The target is cell division control protein 2 homolog C.

Target sequence: MEKYEKLEKVGEGTYGKVYKALEKSTGQVVALKKTRLEMDEEGVPPTALREVSLLQMLSQSLYVVRLLSVEHVDCAKNGKPLLYLVFEYLDTDLKKFIDSHRKGPNPRPLPPQQIQSFLFQLCKGVSHCHAHGVLHRDLKPQNLLLDKDKGVLKIADLGLARAFTVPLKSYTHEIVTLSYRAPEVLLGSSHYSTAVDMSSVGCIFAEMVRRQALFPGDSEFQQLLHIFRLLGTPSDEQWPGVSSLRDWHVYPQWEPQNSAPAVPSLGPDGLDLLTKTLKYDPADRISAKAALDHPYFDTLDKSQF

Starting binder sequence: EERSTRLTDEELAEFARSIMRNYREGADLFFERLRAIERNGGSSADVFIAMIRIIVYLPNMGIEVSEEFLELVENF

Predicted complex (target, then binder):
């Protein structure tokens, strides 16, 4: 695109490469996401435009990465049109931020007030999406963009690309992150609720405290075993209908462990909130709206939110 | 003025201004532009991308994408 000067590649995801770029006319730094338009021989599904409109309206929130424009690129080799989605630019993400506190020459915990602030902002953004009937479904540290100097966190990858594009890469070798998936998703539930995002929020919360994933699985089965080893193997008494889920198997029968050692620096209020985000039964799991009122946030200066 | 199959940024801004003054009249101008894209040899993809571009642009200008507008684009 002649309107933009690509400065560097800043990431690569399921749906294409992301570039830091300069908008030549304004000098504004933006993020460009190259993607391919999904169409069939009859055109685009009628619901796609309504979904784009909903997702764009949600992106007007302070807690969601804003979509600034869509740019048409020349057709790809397979005859499908290519697009650039133009987003506001934020210079780091929560994964990079956590890694810098774990791996660098001076490893250090994230400041507790910063964890509190980022979690509050995450819950604000998730609550906003859920109030409009939208699930993110793929919350992970890489999708939480940060303005480190201003202490701002914004949700990225809200699903705009999935609404009207196809992946640019082969489907067969994409690395899938499992560490943040809700147990009902891993067990093959046919019905997702807003609770799937809150399970991810809990995993992200623990990771900010631990600087390492709470449940680091290399496969869906290993992911479940990591969860069950800490939280105990779920039963139908605890979670009605769990043994009837599509991918339920005979698992080792573990008792719940004390969660405090997994998050040793987290105080009683933080541990209570974490526990409530990790409830097995999605009906019992805390909502994003309710989480905003949890005592864990009582010491936070909310006037800036 | 250009017989292109692609909306320009200037055209988007003008459609947004027209919609702001009178929503129905501005929308009618936009749909005539979509028909012009087709007459100029534009594909269904060119038309769809134009639709996405205005749907993304209007909220960034503080203009609601109305239910009626969405119905019209879906039935184009």

All structures and binding effects described here are computed predictions, and none has been measured.

## Round 1: A45F and E74K

The A45F/E74K variant probably binds less strongly than the starting design, which remains the baseline. In binder helix 3, Phe45 keeps alanine's contacts with target Met39 and Pro81 and adds Leu37 and His72. In helix 4, Lys74 loses glutamate's salt bridge to target Arg50. Although binder Glu71 forms a replacement, a positive charge near that arginine may outweigh the added packing.

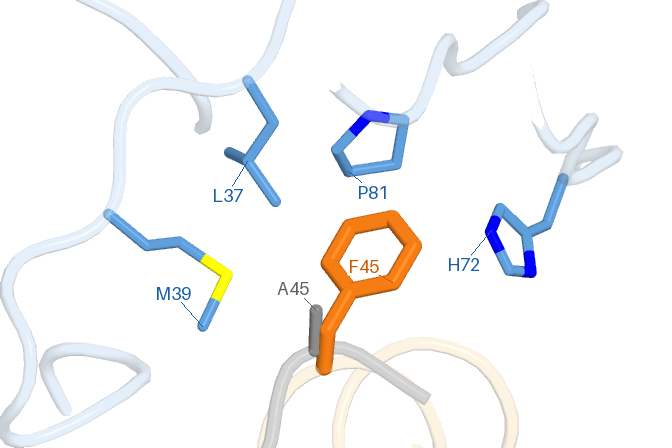
A45F beside target Leu37, Met39, His72 and Pro81, with the old side chain gray, the new one orange and target residues blue. In every panel, a dashed line is a polar contact in that particular model; the discussion ignores those that don't recur across predictions.

## Round 2: R6K and E67K

With R6K and E67K, modelled binding drops. In a binder loop, Lys6 still rests against target His72 but lacks arginine's hydrogen bond to it and salt bridge to target Asp74. In helix 4, Lys67 gives up the salt bridge to target Arg50. Either loss could account for the decline.

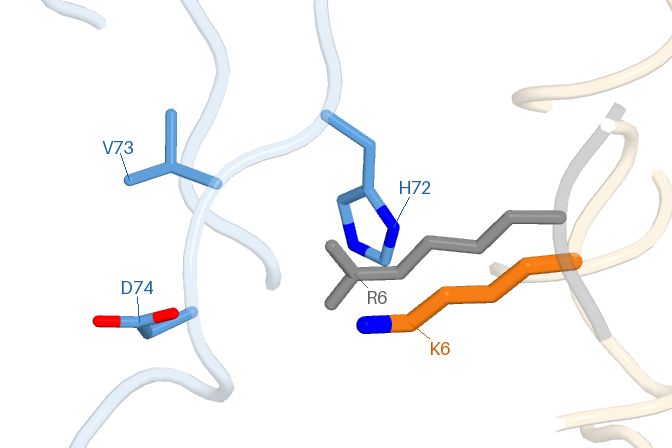
R6K with target His72, Val73 and Asp74.

## Round 3: V56F and L70K

V56F and L70K together likely disfavor complex formation by a wide margin, and no reliable pose emerges. In the baseline, binder Val56 in helix 3 fits against target Leu67, Ser69 and Val70, while binder Leu70 in helix 4 lies against target Arg50 and Ser53. A ring may crowd the first site, and lysine may repel Arg50 at the second.

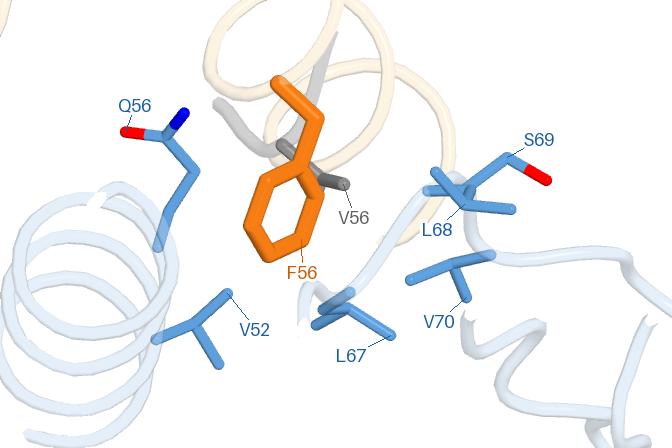
V56F with target Gln56, Leu67, Ser69 and Val70.

## Round 4: E67D and E71T

The predicted outcome for E67D and E71T, relative to the baseline, is a gain. Binder Asp67 preserves the salt bridge to target Arg50 with a shorter side chain. One helical turn away, Thr71 hydrogen-bonds to the same arginine, which glutamate only grazed. Short polar groups may hold Arg50 more precisely, though the two contributions cannot be separated. Both edits enter the baseline.

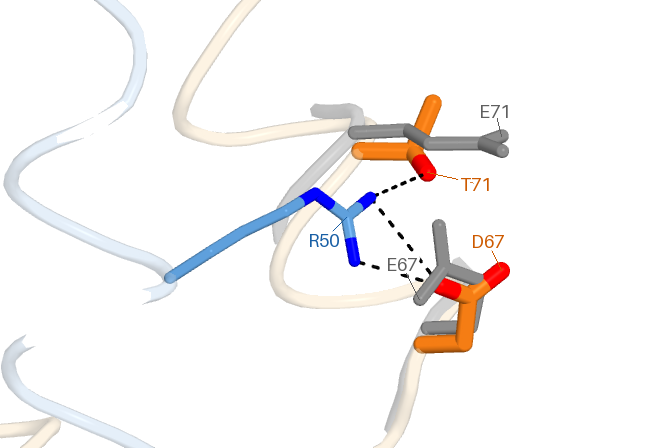
E67D and E71T with target Arg50.

## Round 5: A45D and T71E

The A45D/T71E variant is expected to bind less strongly than the baseline. Binder position 45 exchanges its contact with target Met39 for Leu37 and Pro81, putting a carboxylate among nonpolar groups. Restoring binder Glu71 forfeits the hydrogen bond to target Arg50. Both changes plausibly carry a cost.

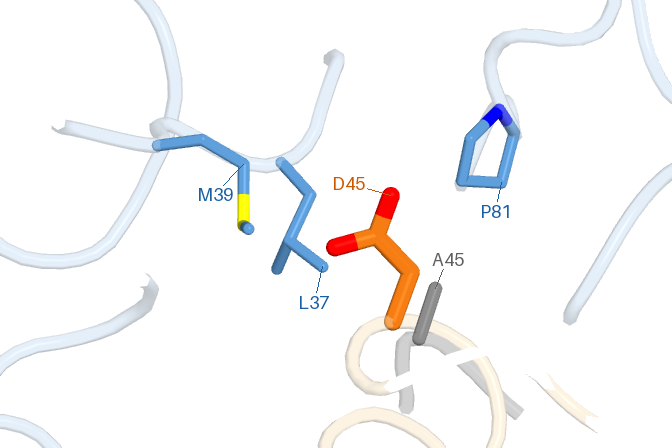
A45D with target Leu37, Met39 and Pro81.

## Round 6: R6A and N60W

When R6A and N60W are introduced, binding falls in the model. Binder Ala6 loses the hydrogen bond to target His72 and the salt bridge to target Asp74. In helix 3, Trp60 packs against target Arg66 and Leu68 and retains hydrogen bonds to the backbone of Leu67 and Leu68, but loses asparagine's bonds to Gln56 and Gln60. The extra surface apparently fails to repay the missing polar contacts.

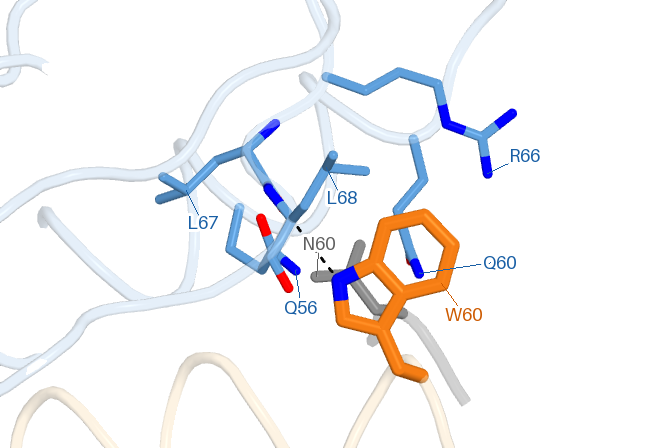
N60W with target Gln56, Gln60, Arg66, Leu67 and Leu68.

## Round 7: E14R and D46Y

E14R and D46Y likely favor complex formation. Binder position 14, in helix 1, has no persistent target contact before or after. In helix 3, Tyr46 settles against target His72, which aspartate scarcely reached, and binder Ala45 and Ile49 gain contact with target Pro81. Aromatic packing is the more visible explanation, although an indirect effect of Arg14 remains possible. Both edits are carried forward.

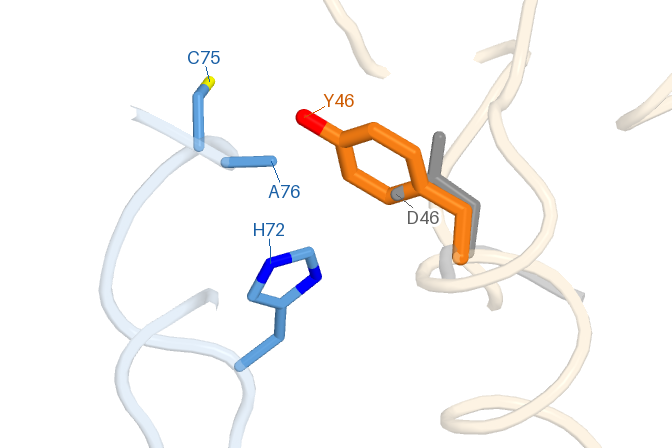
D46Y with target His72, Cys75 and Ala76.

## Round 8: A45E and Y46D

Against the new baseline, A45E with Y46D gives a predicted loss. Binder Glu45 reaches beyond target Pro81 to Leu37 and Met39, neither of which can pair with its charge. Reverting to binder Asp46 largely abandons target His72. The result is consistent with a useful tyrosine, but does not isolate it.

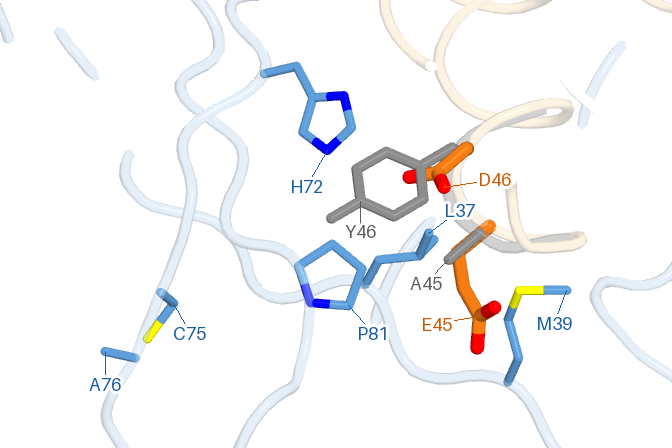
A45E and Y46D with target Leu37, Met39, His72 and Pro81.

## Round 9: I55H and N60E

The I55H/N60E variant probably binds far less strongly, and its placement on the target is uncertain. Histidine brings polarity to helix 3 where binder Ile55 covered target Leu49, Val52 and Ser53. Glutamate, unlike binder Asn60, cannot donate side-chain hydrogen bonds, so it may poorly serve the network involving target Gln56, Gln60 and the nearby backbone.

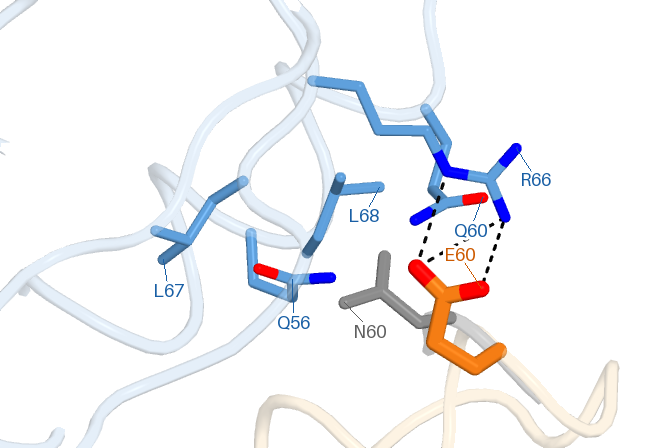
N60E with target Gln56, Gln60, Arg66, Leu67 and Leu68.

## Round 10: A45F and V56F

With A45F and V56F, computed binding drops sharply. Binder Phe56 keeps valine's contacts and adds packing against target Gln56 and Leu68. Binder Phe45 reaches target His72, while binder Arg6 and Tyr46 both lose that residue. The larger rings may shift the binder and displace established contacts.

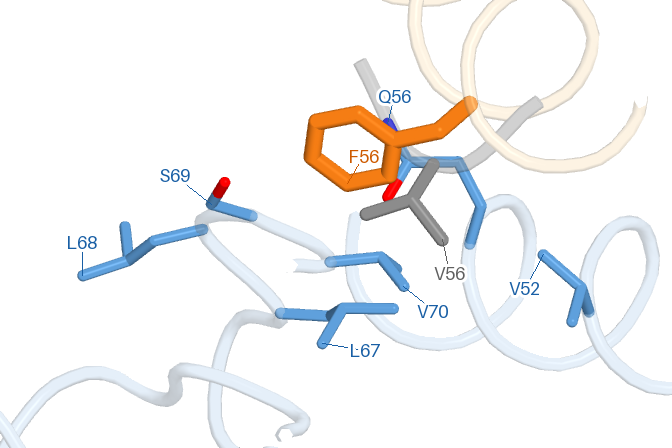
V56F with target Gln56, Leu67, Leu68 and Ser69.

## Round 11: R53L and V56Y

R53L and V56Y likely weigh heavily against complex formation, leaving no dependable structure. In binder helix 3, Leu53 removes a like-charge approach to target Lys3, but cannot reproduce arginine's side-chain hydrogen bonding near the backbone of target Val70. Binder Tyr56 again puts a ring where valine fitted, so crowding is plausible.

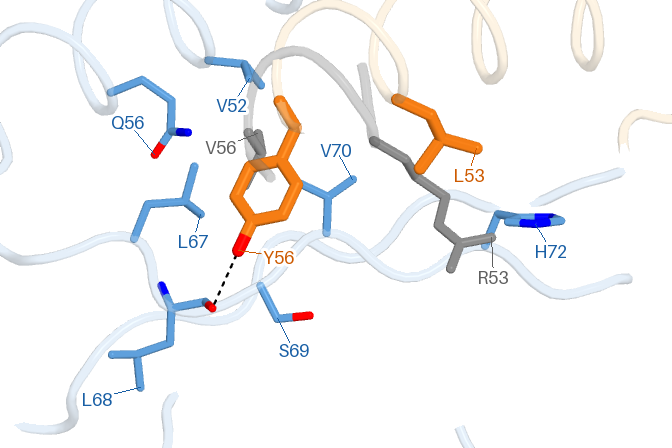
R53L and V56Y with target Gln56, Leu67, Ser69, Val70 and His72.

## Round 12: R6I and E74W

For R6I and E74W, the predicted outcome is a large loss. Binder Ile6 keeps contact with target His72 and adds Asp74. Binder Trp74 still meets target Pro46 but loses both packing and charge pairing with Arg50. Binder Phe48 and Ile52 also shed hydrophobic contacts, suggesting that the disturbance reaches the center of the interface.

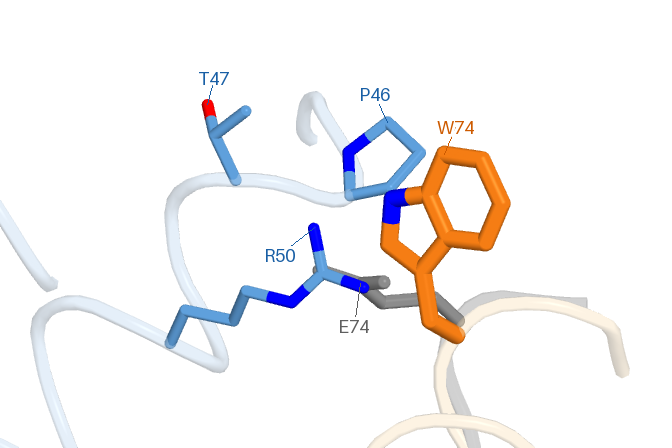
E74W with target Pro46, Thr47 and Arg50.

## Round 13: D67Q and L70Y

The D67Q/L70Y variant probably binds much more weakly. Binder Gln67 reduces the salt bridge with target Arg50 to a neutral hydrogen bond. Binder Tyr70 gains target Leu49 and hydrogen-bonds to Ser53, but binder Thr71 releases Arg50, and binder Ile52 leaves target Leu49 and Val52. A looser hold on the arginine and disturbed packing may both contribute.

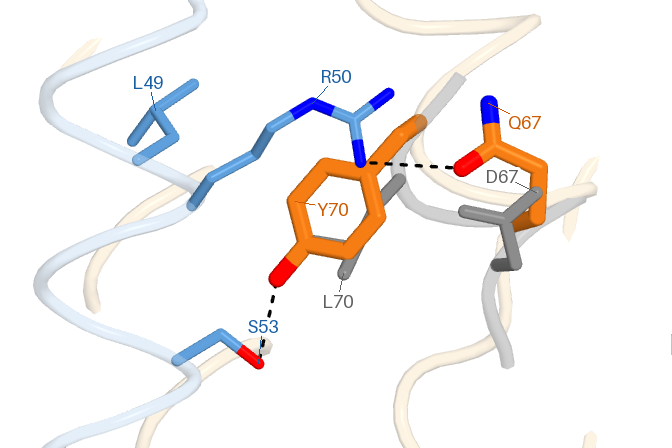
D67Q and L70Y with target Leu49, Arg50 and Ser53.

## Round 14: A45E and P59L

After A45E and P59L, modelled binding falls steeply, with no convincing pose. Binder Pro59 had rested against target Gln56 and Gln60, and leucine may alter the shape of helix 3 beside the hydrogen-bonding Asn60. Binder Glu45 again introduces charge near target Pro81. Without a structure, the cause remains open.

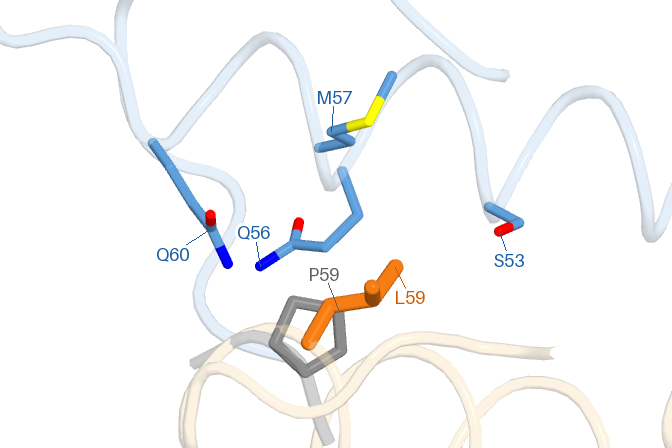
P59L with target Ser53, Gln56, Met57 and Gln60.

## Round 15: V56R and D67T

V56R and D67T are predicted to strongly disfavor complex formation, and the binder cannot be placed reliably. Arginine puts length and charge where binder Val56 met target Leu67 and Ser69, while binder Thr67 cannot form a salt bridge with target Arg50. Like the rings tried earlier, arginine may simply be too large.

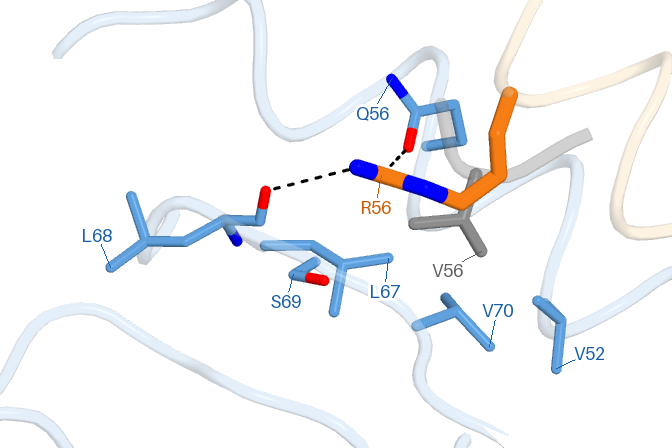
V56R with target Gln56, Leu67, Ser69 and Val70.

## Round 16: D9W and I52Y

Compared with the baseline, D9W and I52Y produce a large computed loss. In binder helix 1, Trp9 gives up aspartate's salt bridge to target Lys3 and finds no stable partner. In helix 3, Tyr52 retains target Leu49 and Val52 but loses Val70 and Phe164, and binder Phe48 loses target Leu37. A branched aliphatic side chain seems to fit this hydrophobic patch better.

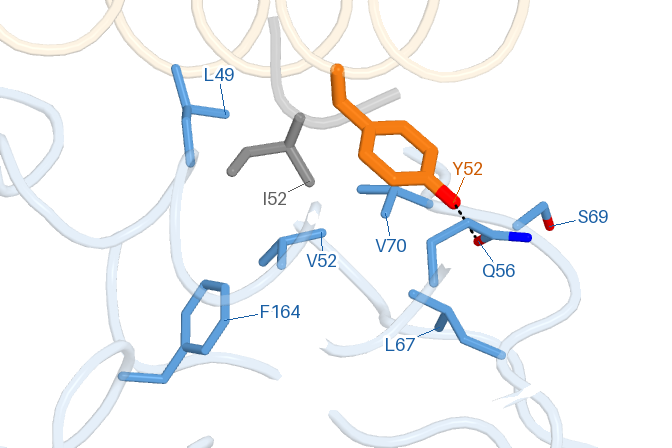
I52Y with target Leu49, Val52, Val70 and Phe164.

## Round 17: I49T and D67Y

The I49T/D67Y variant probably binds far less strongly, and its pose is unresolved. In helix 3, binder Ile49 had packed among target Leu37, His72, Pro81 and Leu83, a site that the smaller, polar threonine may underfill. Binder Tyr67 also removes a negative charge that paired with target Arg50.

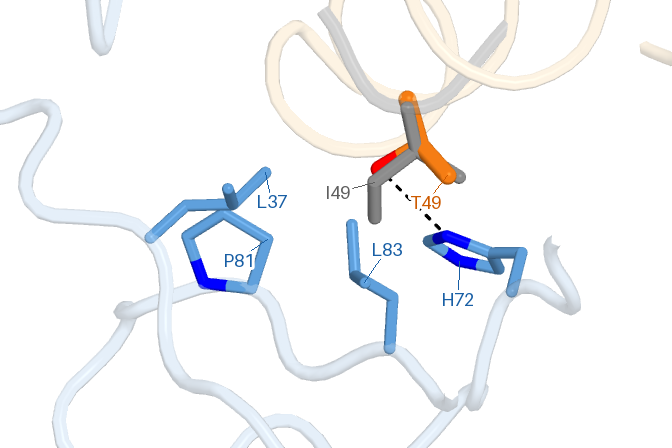
I49T with target Leu37, His72, Pro81 and Leu83.

## What the predictions favor

The best design is the baseline from round 7, carrying E14R, D46Y, E67D and E71T. It is predicted to bind far better than the starting design, with a confidently modelled interface.

Final binder sequence: EERSTRLTDEELARFARSIMRNYREGADLFFERLRAIERNGGSSAYVFIAMIRIIVYLPNMGIEVSDEFLTLVENF

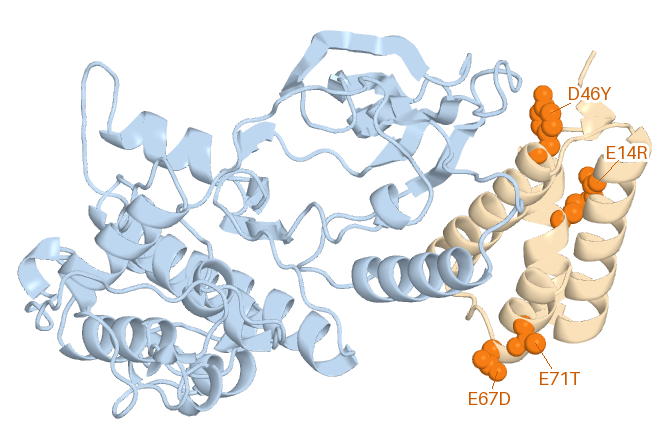
The final complex, with the target pale blue, the binder pale orange and side chains that differ from the start as orange spheres.

Because edits came in pairs, preferences at single positions are inferences. The predictions favor a hydrophobic face on binder helix 3, where Phe48, Ile49, Ile52 and Ile55 cover target Leu37, Leu49, Val52, Val70 and Phe164. Binder position 56 appears to need a compact side chain such as valine, since every enlargement accompanies a large predicted loss, and position 45 fares best as alanine.

Around this face, the models favor binder Tyr46 against target His72, binder Arg53 at the backbone of target Val70, and binder Pro59 and Asn60 beside target Gln56 and Gln60. Binder Asp9 pairs with target Lys3. On helix 4, the preferred arrangement surrounds target Arg50 with acids at binder positions 67 and 74, a hydrogen-bonding threonine at 71 and leucine at 70.

The changes to avoid are removing or reversing those negative charges, adding polarity to the hydrophobic face, and enlarging side chains that already fit, even when the larger residue makes new contacts.